The target is a PAS fold protein from Nereida ignava.

Target sequence: MDLMMDETNLSVEILETDGRIIRENNMSQSHFGVGERKGLHWEMLWPASVREAIAAAICSSADGLTVRVEHKRVDSSGVSRLWAAVLAPITYGPDDITAIMVVSHPQSANQPV

Starting minibinder sequence: MSEAESIARALFAGLVSAAKSSEESADGFDVEVFRNFLQDNFGFDKKEIKRVVRRIKEEVKKNKDKLSEDKLKYIEKQLKKLE

Modelled complex:
Amino acid sequence: MDLMMDETNLSVEILETDGRIIRENNMSQSHFGVGERKGLHWEMLWPASVREAIAAAICSSADGLTVRVEHKRVDSSGVSRLWAAVLAPITYGPDDITAIMVVSHPQSANQPV
Amino acid sequence: MSEAESIARALFAGLVSAAKSSEESADGFDVEVFRNFLQDNFGFDKKEIKRVVRRIKEEVKKNKDKLSEDKLKYIEKQLKKLE
Repeated sequence: MDLMMDETNLSVEILETDGRIIRENNMSQSHFGVGERKGLHWEMLWPASVREAIAAAICSSADGLTVRVEHKRVDSSGVSRLWAAVLAPITYGPDDITAIMVVSHPQSANQPV
Repeated sequence: MSEAESIARALFAGLVSAAKSSEESADGFDVEVFRNFLQDNFGFDKKEIKRVVRRIKEEVKKNKDKLSEDKLKYIEKQLKKLE
């Protein structure tokens, strides 16, 4: 049972530096489906037409950059919306990037695309 | 850079992105969701979360010229919920 706190429409994932999903919040599960996604590559959650661009954004974030990507996605309810995601490196000590944090949200208020 | 600081910068970037997209809908960035996320995933206590919030506020100050006044007010309102 999900709590009312999931009403923010924000998905958060923690990725390994190669893009595999380590953790996700309840909102990510609400938007994109209940199930075991740990270990799947995050770019696979996007339409095939943009997976190469999403994988490049993951690589850029693993190299130390904060990157924003934007594209249509279909959520678990079948609704297509424009989504934005921000990918940023998580560091442990200098020069030691250990993970990527991703924050995603619908870009268009109230308008399916 | 510490783990807490890198998390704060990531959350700030996500907060800015969400604030830009939410101008019409009242669907804003809710930092209480991220507070619970930090507790559940990194074991942060209340002092560590206050430090993350303070660091996000510093990032807001550094970037205030890039944000509209309404978005700044929205972001600052959300950050007060964590305090």

All structures and binding outcomes here are computed predictions based on a modelled interface, not measurements.

## Round 1: position 17

With binder serine 17 changed to glutamate, the predicted grip on the target is looser than that of the starting design. Ser17, in helix 1, hydrogen-bonds to target Arg68 and His105 and rests against the histidine. Glutamate might seem a natural partner for arginine, but the variant cannot be placed reliably, so the longer, charged side chain may not fit here.

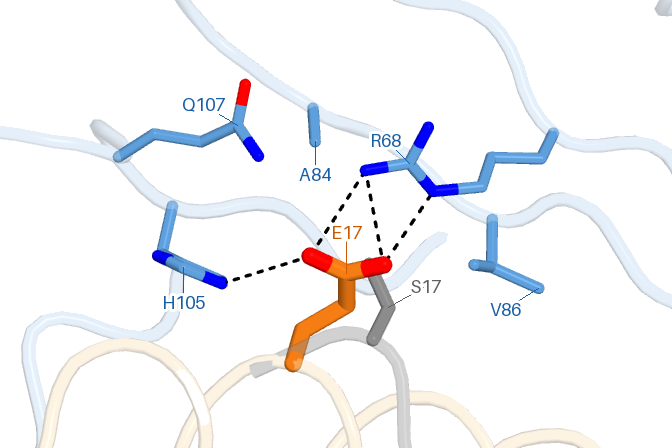
Serine 17 to glutamate, with the old side chain in gray, the new in orange, and target residues including Arg68 and His105 in blue. Here and below, any dashes link polar atoms that lie close in one sampled model; the text follows the consensus of the predictions, so the two can differ.

## Round 2: position 29

The replacement of phenylalanine 29 to tyrosine has a favorable predicted effect on binding. This binder loop residue keeps its contact with target Leu10 and now also meets Asn9. Tyrosine preserves the ring while adding a hydroxyl, which plausibly suits a partly polar site. The variant becomes the current lead.

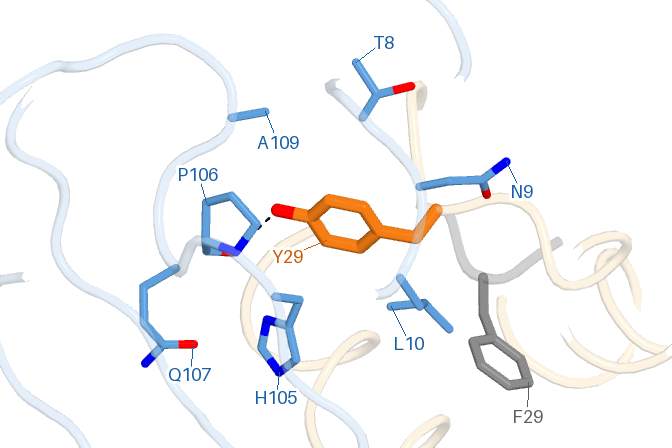
Phenylalanine 29 to tyrosine, near target Asn9, Leu10, His105 and Pro106.

## Round 3: position 30

Changing aspartate 30 to asparagine seems to hurt modelled binding. Binder Asp30, in the same loop, has no consistent contact with the target, and asparagine only grazes target Asn9. The lost charge may matter, but the contacts do not explain the result.

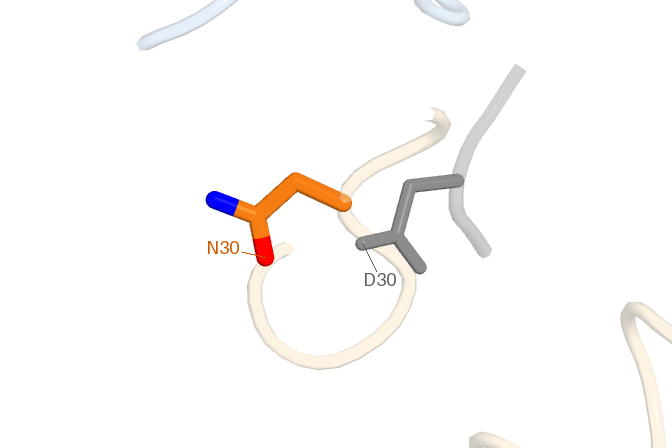
Aspartate 30 to asparagine, with the old binder laid onto the new pose and no target residue close enough to draw.

## Round 4: position 7

When isoleucine 7 goes to leucine, the predicted interaction is severely undermined. Ile7, in binder helix 1, lies against target Ile90 and Met101, whereas the leucine variant has no dependable bound arrangement. The two side chains match in size and are both hydrophobic, suggesting that this patch is sensitive to where the chain branches.

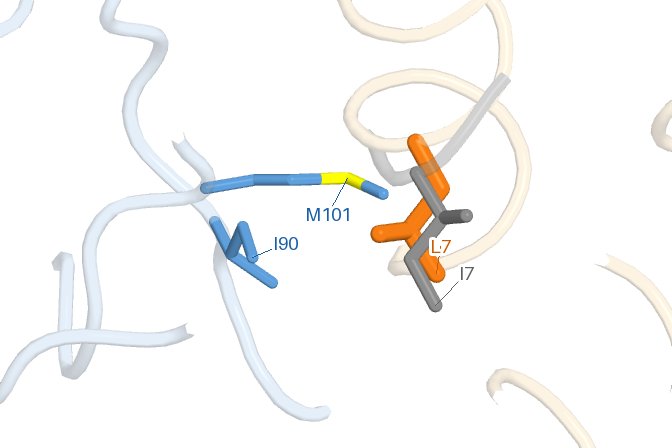
Isoleucine 7 to leucine, beside target Ile90 and Met101.

## Round 5: position 30 again

All told, the aspartate 30 to glutamate variant is predicted to bind more weakly than the current lead. Unlike aspartate, the longer side chain reaches target Thr8 and Leu10 and hydrogen-bonds to the backbone of Asn9, yet these contacts bring no benefit. Since neither similar size nor the same charge is enough, aspartate may be supporting the shape of the binder's own loop.

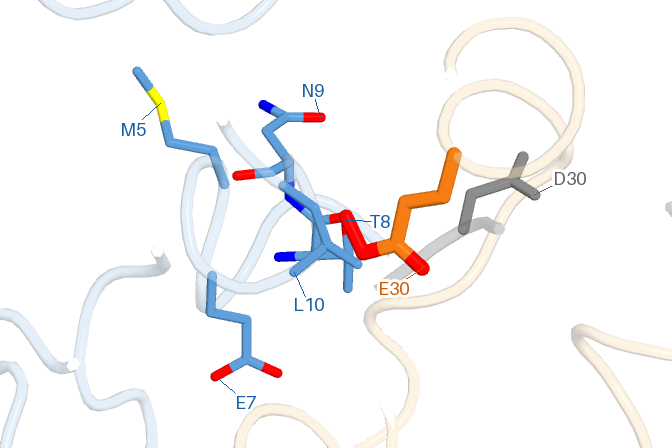
Aspartate 30 to glutamate, near target Thr8, Asn9 and Leu10.

## Round 6: position 13

The alanine 13 to leucine variant has a much looser predicted grip. Ala13, in binder helix 1, just brushes target Thr66 and Val86, and with leucine the complex cannot be modelled with confidence. The light contact probably marks a close approach of helix to sheet, with little room to fill.

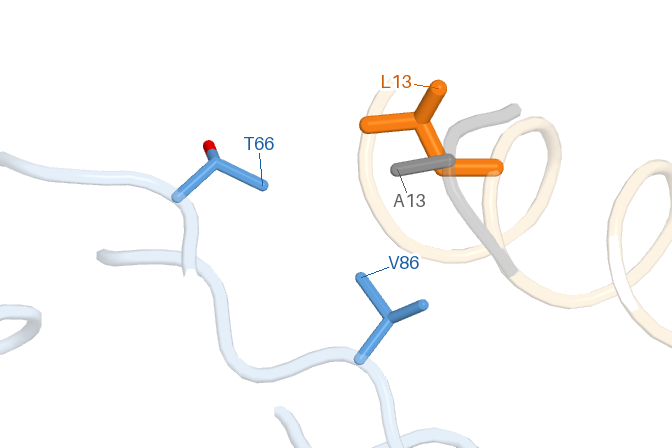
Alanine 13 to leucine, beside target Thr66 and Val86.

## Round 7: position 18

For alanine 18 to leucine, the computed effect on binding is strongly unfavorable. Binder Ala18, further along helix 1, sits against target His105 and hydrogen-bonds to it through its own backbone. The variant yields no trustworthy placement, perhaps because a larger side chain pushes the helix away from the histidine.

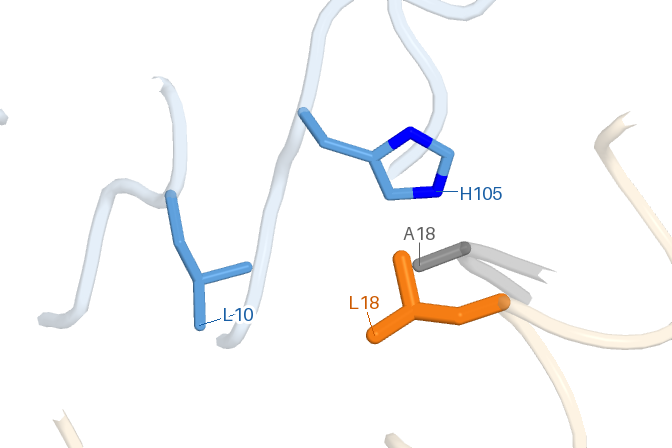
Alanine 18 to leucine, beside target Leu10 and His105.

## Round 8: position 33

The valine 33 to tyrosine replacement appears to harm predicted binding. Val33, in binder helix 3, lightly touches target Leu10 and Asn25. Tyrosine instead reaches target Met27, while the backbone of binder Met1 loses its hydrogen bond to target Thr91. Accommodating the ring may shift the binder enough to disturb a distant contact.

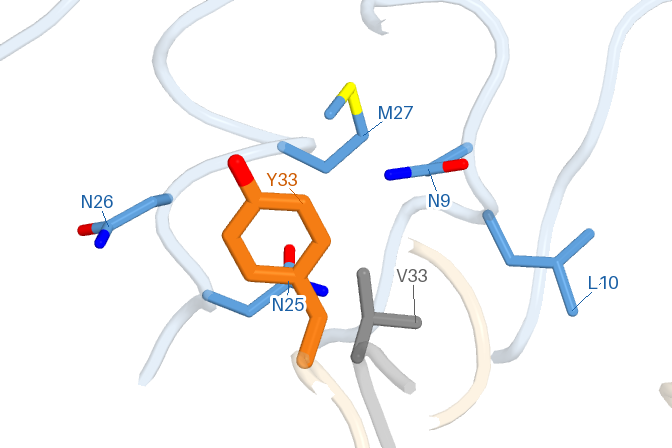
Valine 33 to tyrosine, near target Leu10, Asn25 and Met27.

## Round 9: position 42

With phenylalanine 42 changed to leucine, the modelled interaction is greatly reinforced. This helix 3 residue stays against target Ile14 and exchanges Met101 for Tyr92. Elsewhere, binder Glu3 gains contact with target Thr91 and a hydrogen bond to the Gly93 backbone, and binder Ser21 gains a hydrogen bond to target His105. Binder Ala18 and Asn41 stop packing against target His105 and Arg23, respectively.

A smaller hydrophobic side chain may let the whole binder settle better onto the sheet. This variant, carrying Tyr29 and Leu42, becomes the current lead.

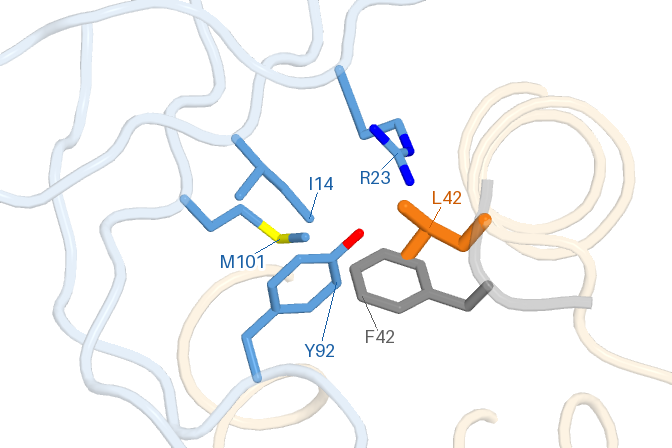
Phenylalanine 42 to leucine, among target Ile14, Arg23, Tyr92 and Met101.

## Round 10: position 27

Overall, the aspartate 27 to isoleucine variant is expected to bind more weakly than the current lead. Asp27, in binder helix 2, makes no lasting target contact, while isoleucine leans on target Ala109. However, binder Ser21, Ser22 and Ser25 lose their hydrogen bonds to target His105, Gln107 and Ala109, respectively. The new hydrophobic contact seems to come at the expense of this polar network.

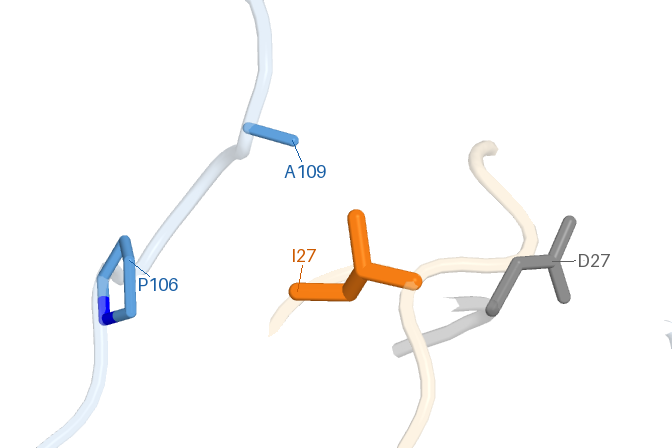
Aspartate 27 to isoleucine, near target Pro106 and Ala109.

## Round 11: position 37

The phenylalanine 37 to isoleucine variant's predicted hold on the target is far looser than before. From binder helix 3, Phe37 spans target Val12, Ile14, Arg23, Glu24, Asn25 and Met101. No reliable complex emerges with isoleucine, which is hydrophobic too but probably cannot cover the same surface as a broad, flat ring.

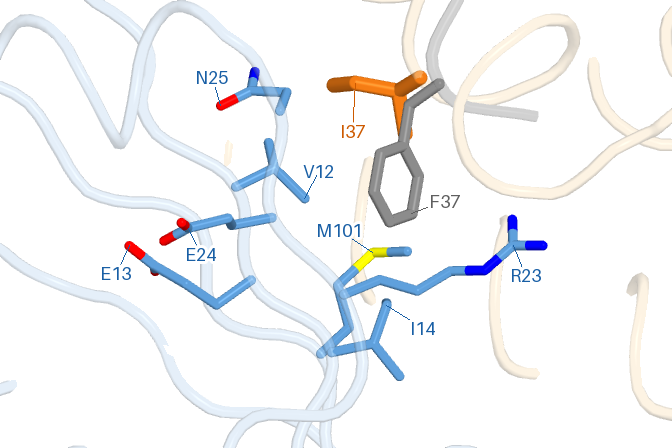
Phenylalanine 37 to isoleucine, among target residues including Val12, Ile14, Asn25 and Met101.

## Round 12: position 18 again

Alanine 18 to glutamate is highly unfavorable for predicted binding. In the current lead, binder Ala18 only skims target Leu10 and His105, yet glutamate leaves the binder's placement uncertain. Hydrophobic and charged replacements both fare badly here, which points to size as the likely limit.

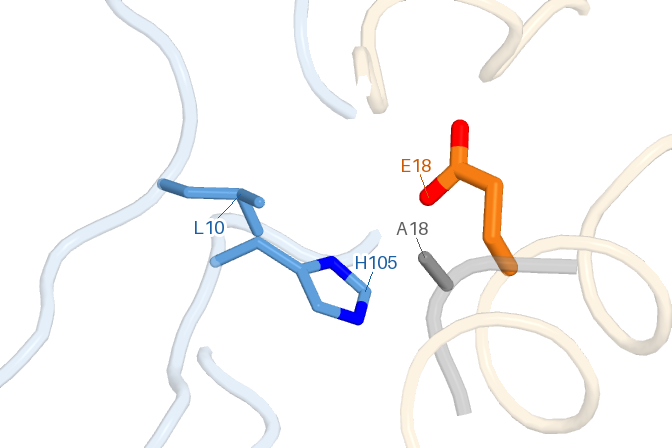
Alanine 18 to glutamate, beside target Leu10 and His105.

## Round 13: position 3

Changing glutamate 3 to leucine seems to hurt computed binding. Near the start of binder helix 1, Glu3 lies along target Thr91 and Tyr92 and hydrogen-bonds to the Gly93 backbone. Leucine's side chain cannot form that bond and hardly meets Thr91 and Tyr92.

Binder Ala18 regains its packing against target His105, but binder Ser22 and Ser25 lose their bonds to the target backbone at Gln107 and Ala109. Glutamate may therefore help align the whole helix.

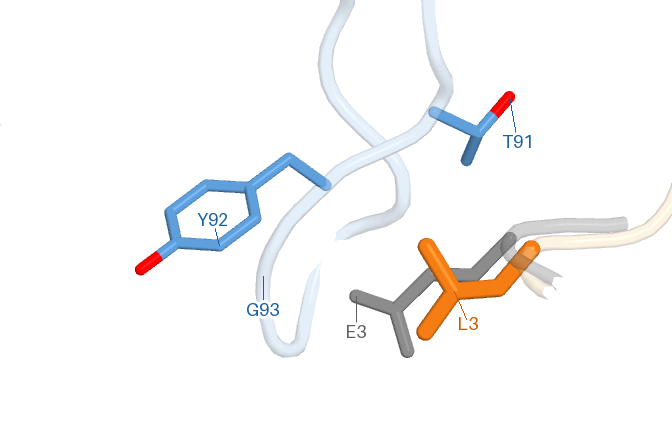
Glutamate 3 to leucine, beside target Thr91, Tyr92 and Gly93.

## Round 14: position 14

On changing glycine 14 to leucine, the predicted interaction is badly undermined. Gly14, in binder helix 1, makes only glancing contact with target Val86 and Val103, and the variant has no convincing bound position. The absence of a side chain is probably what lets the helix lie so near these valines.

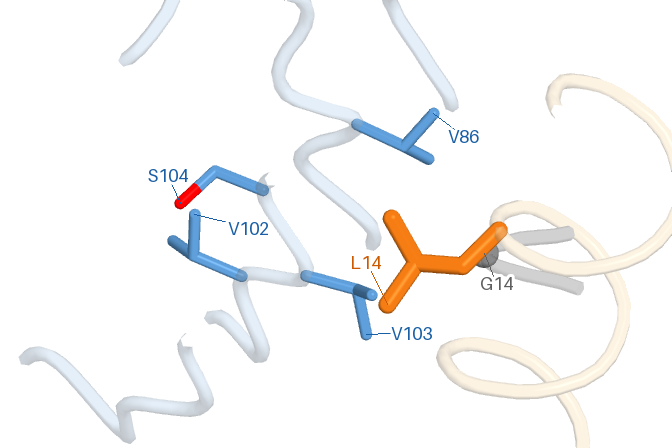
Glycine 14 to leucine, with the variant laid onto the earlier design's pose near target Val86 and Val103.

## Round 15: position 41

On balance, the asparagine 41 to threonine variant is predicted to bind less strongly. Asn41, in binder helix 3, hydrogen-bonds through its backbone to target Arg23 and through its side chain to the backbone of target Glu24. Threonine merely rests against Arg23, and is probably too short to replace the amide. Binder Glu3 also loses its packing against target Thr91 and its bond to Gly93, and binder Ser22 loses its backbone bond to target Gln107.

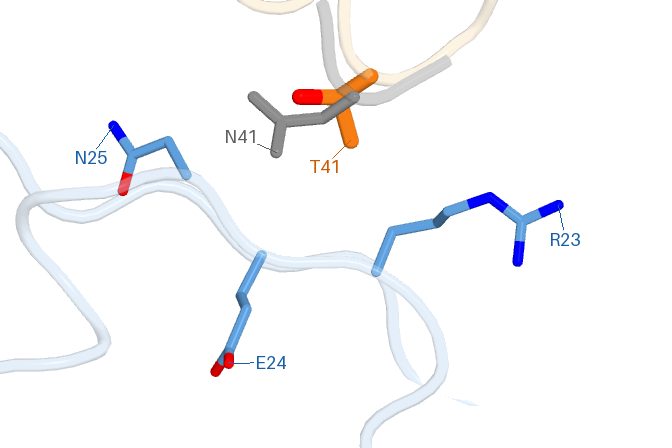
Asparagine 41 to threonine, beside target Arg23, Glu24 and Asn25.

## Round 16: position 41 again

The asparagine 41 to aspartate variant has a looser modelled grip than the current lead. The backbone bond to target Arg23 survives, but the bond to Glu24 does not, and binder Glu3 and Ser22 suffer the same losses as with threonine. Aspartate has asparagine's shape without its hydrogen-bond donor, so together these rounds suggest that the site needs a donor with the right reach.

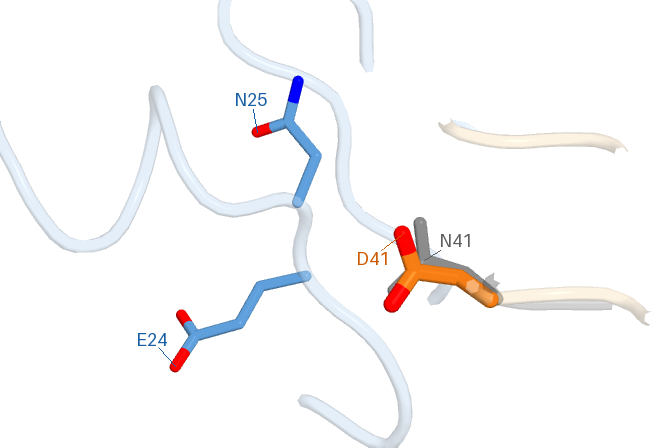
Asparagine 41 to aspartate, beside target Glu24 and Asn25.

## The resulting design and what the target wants

The best design combines phenylalanine 29 to tyrosine with phenylalanine 42 to leucine. It is predicted to bind far better than the starting design, and its interface is modelled with confidence.

Final sequence: MSEAESIARALFAGLVSAAKSSEESADGYDVEVFRNFLQDNLGFDKKEIKRVVRRIKEEVKKNKDKLSEDKLKYIEKQLKKLE

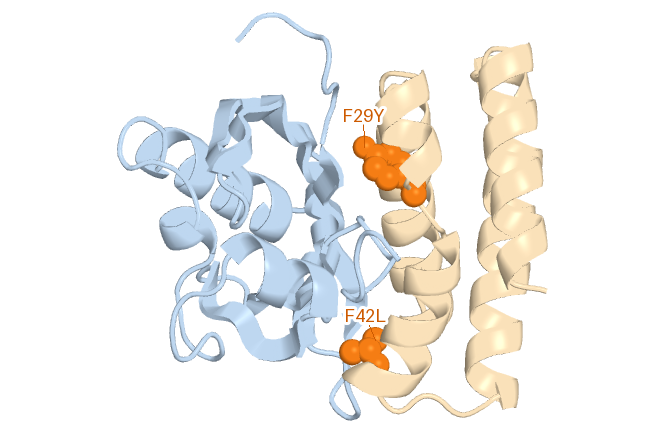
The whole final complex, with the target in pale blue, the binder in pale orange, and the changed side chains Tyr29 and Leu42 as orange spheres.

The predictions favor a closely fitted hydrophobic face on the target's strands. In binder helix 1, Ile7, Ala10 and Leu11 gather around target Met101, with isoleucine preferred over leucine at position 7. In helix 3, Phe34 covers target Leu10, Val12 and Val103, while position 37 favors an aromatic ring and position 42 the smaller leucine.

Polar binder residues secure the edges. Glu3 bonds to target Gly93, Ser17 to target Arg68 and His105, and Asn41 to target Arg23 and Glu24, while Ser21, Ser22 and Ser25 hold the target's C-terminal stretch. In the final model, binder Tyr29 also hydrogen-bonds to target His105 and the Pro106 backbone, which may explain the value of its hydroxyl.

The predictions also favor keeping binder Ala13, Gly14 and Ala18 small, and they argue against an acidic side chain at position 17 or 41. Asp27, Asp30 and Val33 are preferred to the replacements tried, which reach new target contacts yet weaken predicted binding.